The target was a polyketide cyclase from Janibacter.

Target sequence: MSEPTTETITLDVDAPAHRVFALLTDPAQHPSVDGSRMVRERLDGERLTQVGQVFSMQMRRRLPGRDAEDYVMDNHVVALVPDRVVAWRPGPQGGRPIGWEWRYELDPIDEHRTRVRQTFDWTDVPEHVVRDLGISMPALPAQVREESLRRLAAAVTQ

Starting binder sequence: SILKALRNLIEFVEKSLKEGKVEFAYRYVAVSVAINAVDGGPEYRRLAEILSEMLEQPITPESLSEVLSQLKKAYQRISEALEKR

Predicted complex (target, then binder):
């Protein structure tokens, strides 16, 4: 019996796919829809238009009983299909991706509605990295990721 | 670049020491260097080995200061190696 290395959540939103895609490819809007509240501010990176772009986010993490920890994360775009797919792999500032991936897939239901699938994939994360960072996978609970999708839906709904 | 990544780590550690945020900074730096060692060249790989061994020791402000020293040494060595090319 193998352990999962991906988790996918889905939400149907009352917006056309291009509007959802426009938000997901605008890093400046990411903090406002982040259900974890860890993504604080876009530090660098313009609208995403191609694979290989990097955008940088000010992050804040607070574990129970600990002081808040501020750090920067660079997100490397690894997939971008207009109005259908965008994915990125976070990594330390100025470095390579750690190995996990956020992926968004948009399936139009019709001209006014879109099925949004968010996949968190940690297949390529070395086990020692997980141990040394002191985290478990998936890094965010499903409830937090679902809150992000609800916030995304609210932001793109007309 | 490797040198930009090292400079960013040096600045991060300096800030973390000033703020007293030692444990996360230590782990973040060690992981960052290990990830980048894949194509970082011999001096960067040496740094990764040093930090990996140091991670097995207690994490203290003193050990984070030693991490900072190692980052600066690696920066200097890599800079000098690039100037010889």
């Amino acid at each position: 019996m193998s352990e999962p290395t991906t988790e996918t959540i889905t939400l149907d939103v009352d917006a056309p796919a291009h509007r959802v895609f426009a938000l997901l490819t605008d890093p400046a809007q990411h903090p406002s829809v982040d259900g974890s509240r860890m993504v604080r501010e876009r530090l660098d990176g313009e609208r995403l238009t191609q694979v290989g772009q990097v955008f940088s986010m000010q992050m804040r993490r607070r574990l129970p009983g600990r002081d808040a920890e501020d750090y920067v994360m660079d997100n490397h775009v690894v997939a971008l299909v207009p109005d259908r797919v965008v994915a990125w792999r976070p990594g330390p500032q100025g470095g390579r991706p750690i190995g996990w991936e956020w992926r968004y897939e948009l399936d139009p239901i019709d001209e006014h509605r879109t099925r949004v699938r968010q996949t968190f994939d940690w297949t390529d994360v070395p086990e020692h990295v997980v141990r040394d960072l002191g985290i478990s996978m998936p890094a965010l609970p499903a409830q937090v990721r679902e809150e992000s999708l609800r916030r995304l839906a609210a932001a793109v709904t007309q | 670049s490797i040198l930009k990544a090292l400079r960013n780590l040096i600045e991060f550690v300096e800030k973390s020491l000033k703020e007293g945020k030692v444990e996360f900074a230590y782990r973040y730096v060690a992981v960052s260097v290990a990830i980048n060692a894949v194509d970082g060249g011999p001096e960067y790989r040496r740094l990764a080995e040093i930090l990996s061994e140091m991670l097995e020791q207690p994490i203290t402000p003193e050990s984070l200061s030693e991490v900072l020293s190692q980052l600066k040494k690696a920066y200097q060595r890599i800079s000098e190696a690039l100037e010889k090319r």

All structures and outcomes described here were computed predictions, not measurements.

## Design 1: Phe24 to Ala

The starting binder served as the first reference. Its phenylalanine 24, which lay in helix 2 against the target's Arg61, Glu69 and Tyr71, was changed to alanine. When this edit was modeled, the complex was destabilized. No reliable binding position emerged, probably because a methyl group could not cover the same surface as the ring.

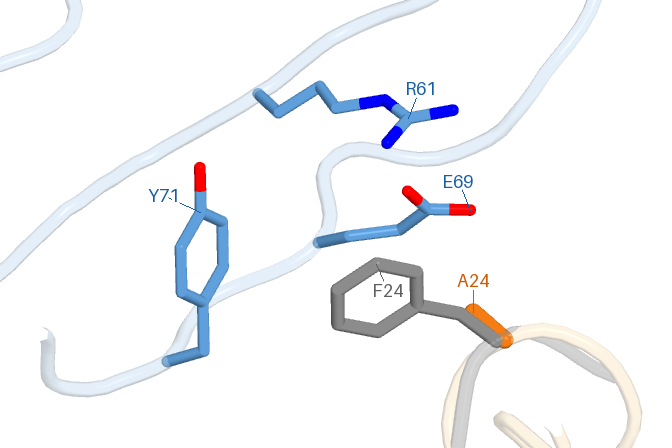
Phenylalanine 24 (gray) to alanine (orange), overlaid on the reference pose, with target Arg61, Glu69 and Tyr71 (blue). Each close-up shows one of several predicted models, with close polar atoms joined by dashes; a bond that most other predictions lack is treated as absent in the text.

## Design 2: Ile35 to Thr

Isoleucine 35 in helix 2, resting on the target's Arg96 and Ile98, became threonine. The edit was predicted to be roughly neutral for binding and was not kept. Threonine, also beta-branched, preserved both contacts, and binder Val38 gained one with target Arg96.

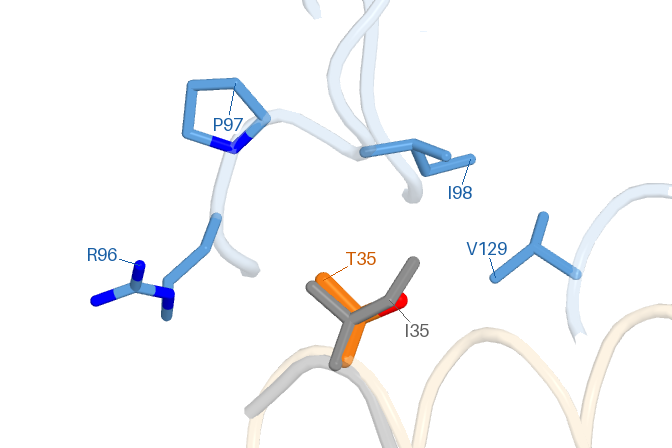
Isoleucine 35 to threonine, with target Arg96, Pro97, Ile98 and Val129.

## Design 3: Tyr28 to Phe

Tyrosine 28 in helix 2 was changed to phenylalanine. It had touched the target's Tyr71 and Pro92 and hydrogen-bonded to the backbone of Val72 and Gln93. The edit was computed to favor binding, and this design became the reference.

Phenylalanine lost the hydrogen bonds but kept the packing and added target Met73. Binder Arg27 and Val38 also gained contacts with target Leu133 and Arg96, respectively. The hydroxyl's bonds may not have repaid the cost of taking it out of water.

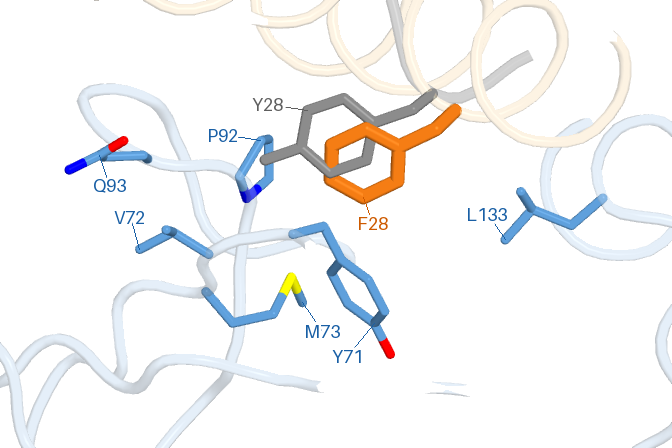
Tyrosine 28 to phenylalanine, with target Tyr71, Val72, Met73, Pro92 and Gln93.

## Design 4: Ser52 to Arg

Serine 52 in helix 3, which had no consistent target contact, became arginine. The prediction suggested that the binder might well hold the target more avidly, and the edit joined the reference. Arginine made no lasting contact either, and binder Arg27 lost its packing against target Leu133, so the contacts did not explain the gain.

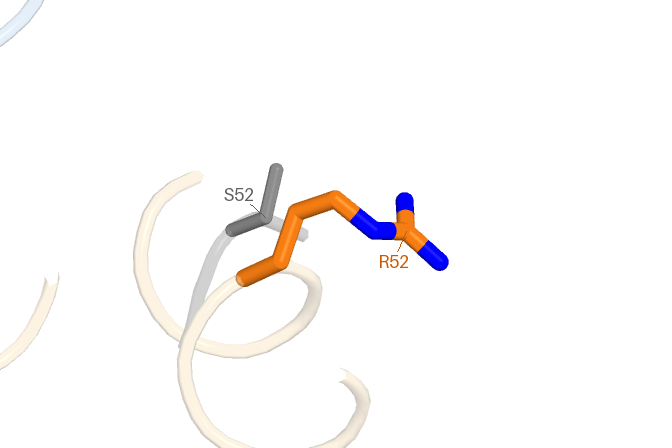
Serine 52 to arginine, with no target residue close enough to draw.

## Design 5: Phe24 to Arg

Phenylalanine 24, still against the target's Arg61, Glu69 and Tyr71, was changed to arginine. This variant was expected to be far less able to bind, and it could not be placed with confidence. A flexible, charged chain was probably a poor substitute for the flat ring.

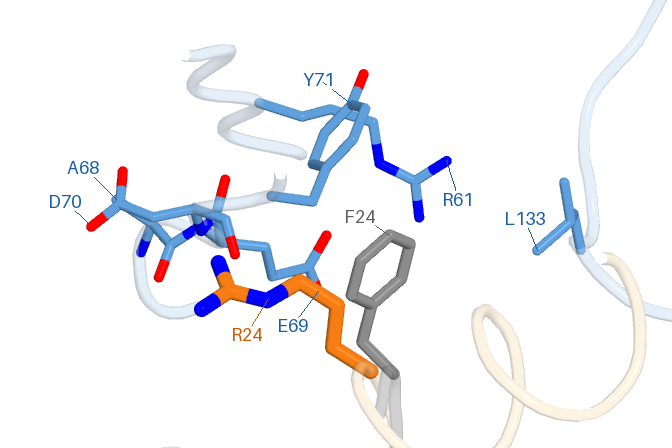
Phenylalanine 24 to arginine, overlaid on the reference pose, with target Arg61, Glu69 and Tyr71.

## Design 6: Ala5 to Asn

Alanine 5 in helix 1, which touched target Gly94, became asparagine. Modeled with the target, the variant seemed a weaker binder. Asparagine kept that contact and hydrogen-bonded to the backbone of target Gln93, while binder Arg27 gained packing against target Asp132. However, target Arg96 lost its hydrogen bond with the binder's Ile35 backbone and its contact with binder Val38. These losses may have outweighed the new bond.

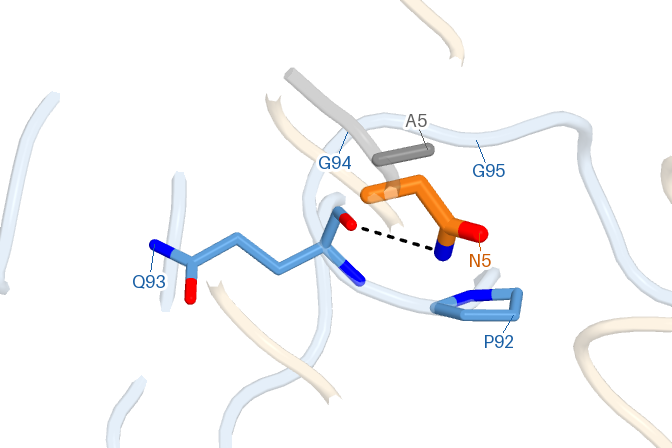
Alanine 5 to asparagine, with target Pro92, Gln93, Gly94 and Gly95.

## Design 7: Ser32 to Val

Serine 32 in helix 2, lying against target Pro92, was changed to valine. In the model, this greatly destabilized the complex and left its arrangement uncertain. The space beside the proline may have been too tight for a branched side chain.

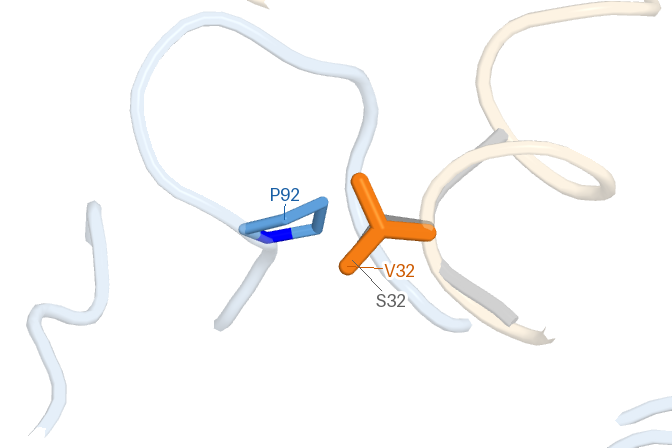
Serine 32 to valine, with target Pro92.

## Design 8: Asn36 to Arg

Asparagine 36 in helix 2 became arginine. It had touched the target's Gly95 and hydrogen-bonded to the backbone of Arg96. The edit was predicted to be highly detrimental to binding, and no dependable pose was found. Arginine was probably too long to reproduce the short amide's bond to this loop.

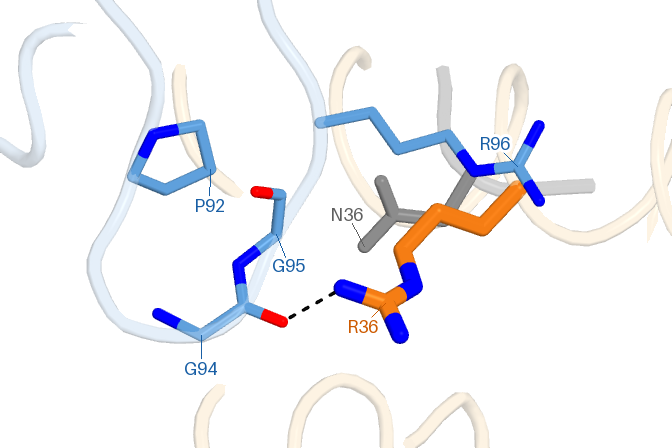
Asparagine 36 to arginine, with target Pro92, Gly94, Gly95 and Arg96.

## Design 9: Val31 to Trp

Valine 31 in helix 2, which met Val129 and Leu133 on a target helix, was changed to tryptophan. This was computed to be very unfavorable for binding. The binder's placement became unreliable, suggesting that this hydrophobic patch had no room for so large a ring system.

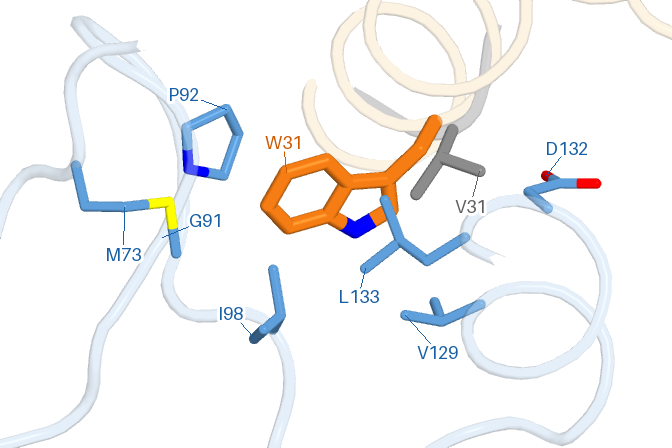
Valine 31 to tryptophan, with target Met73, Ile98, Val129 and Leu133.

## Design 10: Ile35 to Asp

Isoleucine 35 became aspartate. In the reference it touched the target's Arg96, Ile98, Pro126, His128 and Val129, and its backbone hydrogen-bonded to that arginine. With this edit, the binder was predicted to bind far less avidly, with no well-defined pose. Burying a negative charge among largely nonpolar neighbors was the likely cost.

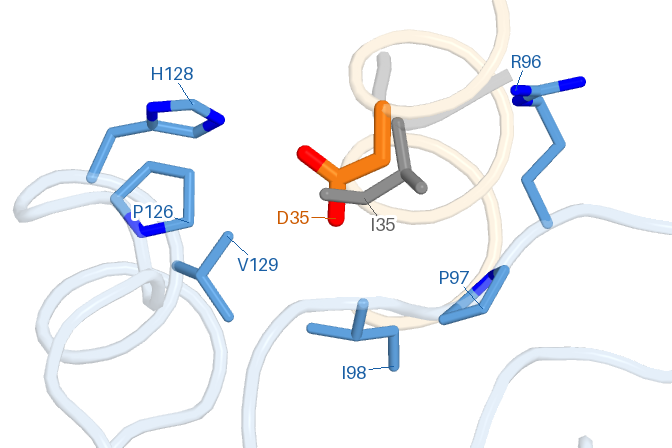
Isoleucine 35 to aspartate, with target Arg96, Ile98, Pro126, His128 and Val129.

## Design 11: Phe24 to Met

Phenylalanine 24 was changed to methionine, replacing the ring that lay against the target's Arg61, Glu69 and Tyr71. The edit was expected to leave the binder much less able to bind. No trustworthy arrangement emerged, which suggested that hydrophobicity without the ring's flat, rigid shape was not enough.

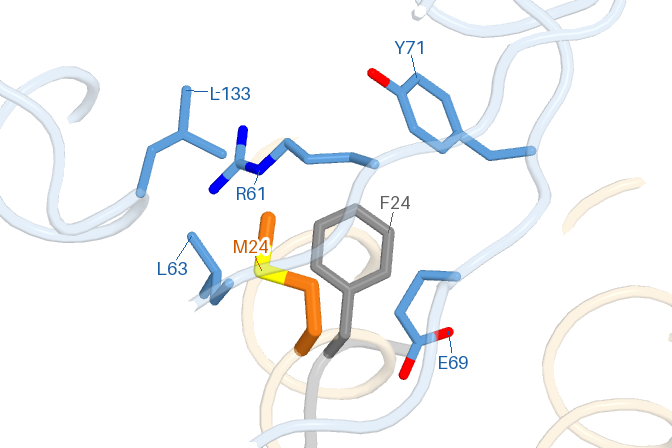
Phenylalanine 24 to methionine, with target Arg61, Leu63, Glu69 and Tyr71.

## Design 12: Val29 to Ala

Valine 29, in helix 2 but without a stable target contact, became alanine. In the modeled complex the variant appeared to be a stronger binder, and it became the reference.

Alanine also made no consistent contact. Elsewhere, binder Arg27, Val31 and Asp39 gained packing against target Leu133, Asp132 and Arg96, respectively, while binder Asn36 lost touch with target Gly95. The smaller side chain may have let the helix settle differently against the target.

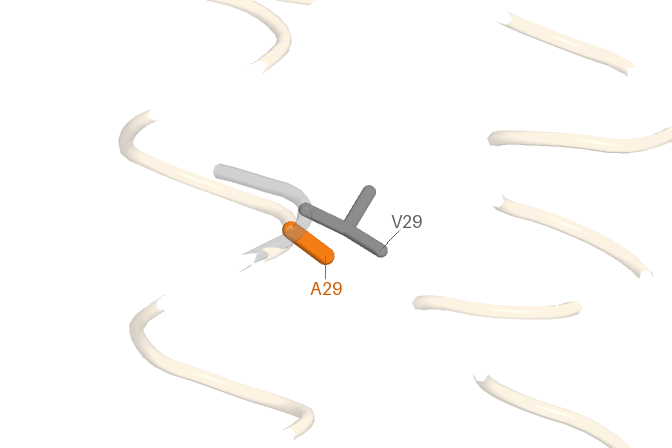
Valine 29 to alanine, with no target residue near enough to show.

## Design 13: Lys84 to Arg

Lysine 84 in helix 4, which had no regular partner on the target, was changed to arginine. When this edit was modeled, the complex was severely destabilized and its geometry became uncertain. The charge was unchanged, and the contacts offered no explanation.

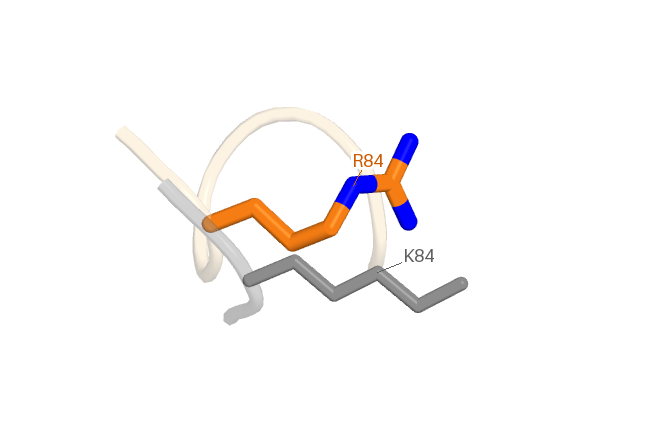
Lysine 84 to arginine, overlaid on the reference pose, with no target residue close enough to draw.

## Design 14: Ile35 to Thr

Isoleucine 35 was again changed to threonine, now in a binder carrying Phe28, Ala29 and Arg52. The isoleucine touched the target's Arg96, Ile98, Pro126 and Val129, and its backbone hydrogen-bonded to Arg96. Applied to this binder, the edit was predicted to benefit binding, and it entered the reference.

Threonine kept the backbone bond and the packing against target Arg96 and Ile98, but not Pro126 or Val129. Binder Val31 and Asp39 lost their recently gained contacts. These losses did not explain the improvement, though a small, uncharged polar group may have suited a partly exposed site. The same edit had been about neutral in design 2, so its effect apparently depended on the rest of the binder.

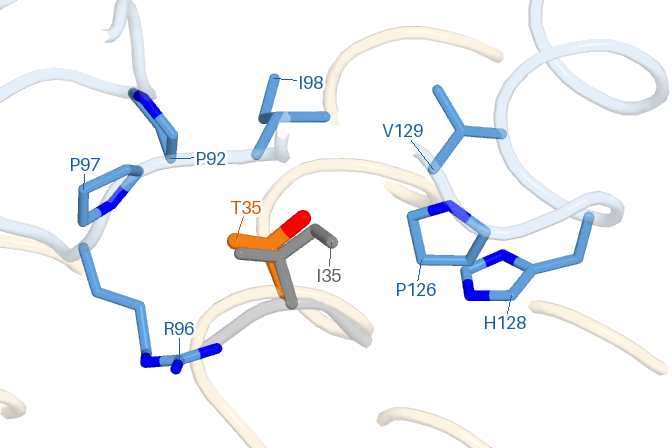
Isoleucine 35 to threonine, with target Arg96, Ile98, Pro126 and Val129.

## Design 15: Phe24 to Asp

Phenylalanine 24, seated against the target's Arg61, Glu69 and Tyr71, became aspartate. The edit was computed to be strongly unfavorable for binding, and the binder could not be positioned reliably. As with the other replacements here, losing the ring was the likely cause, perhaps compounded by repulsion from target Glu69.

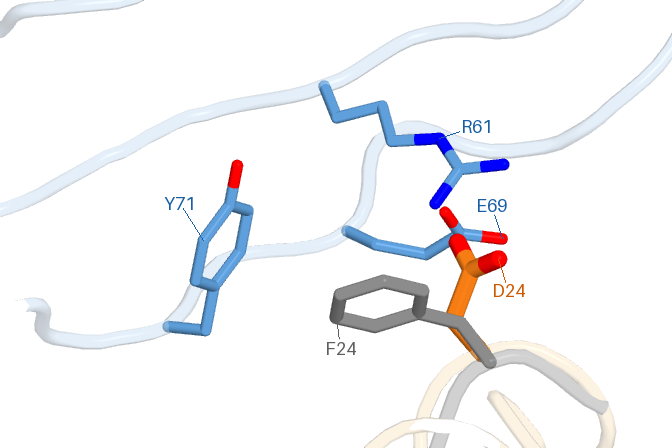
Phenylalanine 24 to aspartate, overlaid on the reference pose, with target Arg61, Glu69 and Tyr71.

## Design 16: Val38 to Phe

Valine 38 in helix 2, which leaned on target Arg96, was changed to phenylalanine. With this edit, the binder was expected to hold the target far less avidly. The ring only grazed Arg96, and hydrogen bonds were lost between binder Asn8 and the target's Gln93 backbone, and between the binder's Thr35 backbone and target Arg96. The extra bulk may have shifted the binder along this loop.

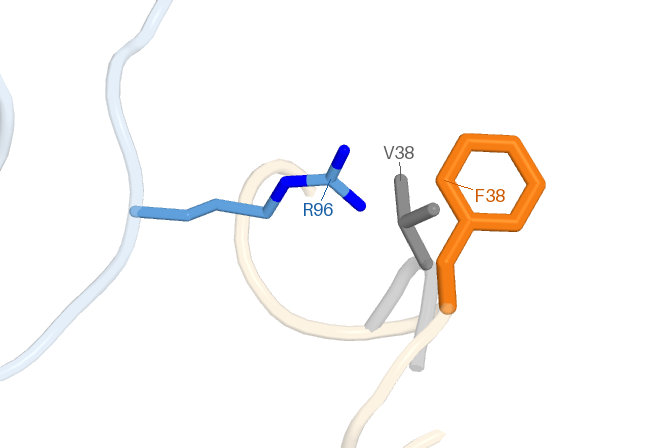
Valine 38 to phenylalanine, with target Arg96.

## Design 17: Thr35 to Glu

Threonine 35 became glutamate. It had touched the target's Arg96 and Ile98, with a hydrogen bond from its backbone to Arg96. Modeled with the target, the variant seemed a much weaker binder and had no convincing pose. As with aspartate, a negative charge probably suited this partly nonpolar site poorly, despite the nearby arginine.

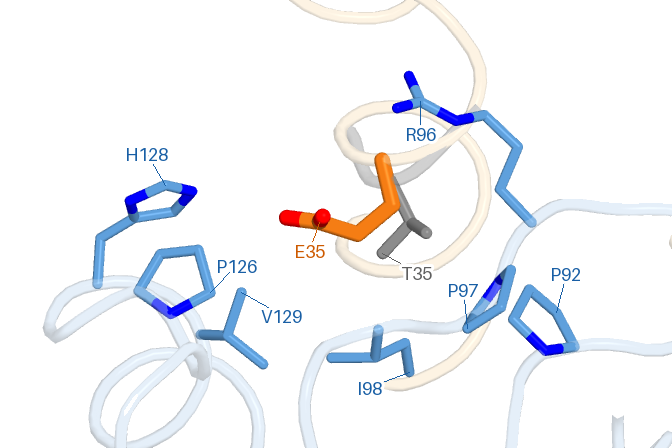
Threonine 35 to glutamate, with target Arg96, Ile98, Pro126 and Val129.

## What the predictions favored

Design 14 was the best overall and was predicted to bind far better than the starting binder. It carried tyrosine 28 to phenylalanine, valine 29 to alanine, isoleucine 35 to threonine and serine 52 to arginine.

Final binder sequence: SILKALRNLIEFVEKSLKEGKVEFAYRFAAVSVATNAVDGGPEYRRLAEILREMLEQPITPESLSEVLSQLKKAYQRISEALEKR

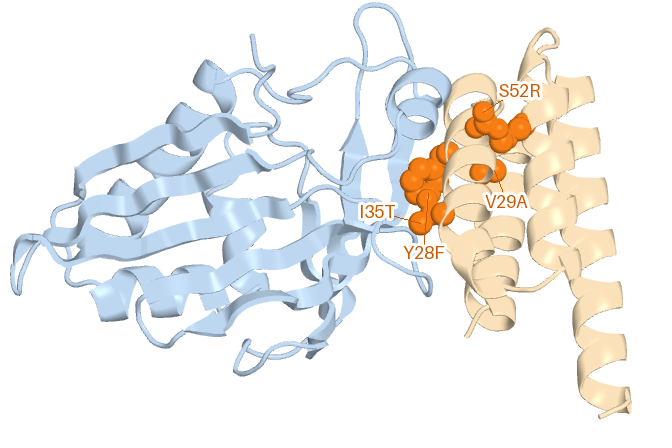
The final complex, with the target pale blue, the binder pale orange and the side chains that differ from the start as orange spheres.

Helix 2 carried most of the modeled interface. The predictions favored phenylalanine at binder positions 24 and 28, both against target Tyr71. Further along, they favored compact side chains: Val31 against target Val129 and Leu133, Ser32 against target Pro92, and Thr35, Asn36 and Val38 around target Arg96. Alanine was preferred to asparagine at position 5, beside target Gly94, while binder Ala29 and Arg52 helped without steady contacts of their own. The salt bridge from binder Glu23 to target Arg66 was present at both start and finish, but its contribution was never tested.

The predictions argued against removing the ring at position 24, placing an acidic side chain at 35, or adding bulk at 31, 32, 36 or 38. They also disfavored arginine at 84, for no evident reason.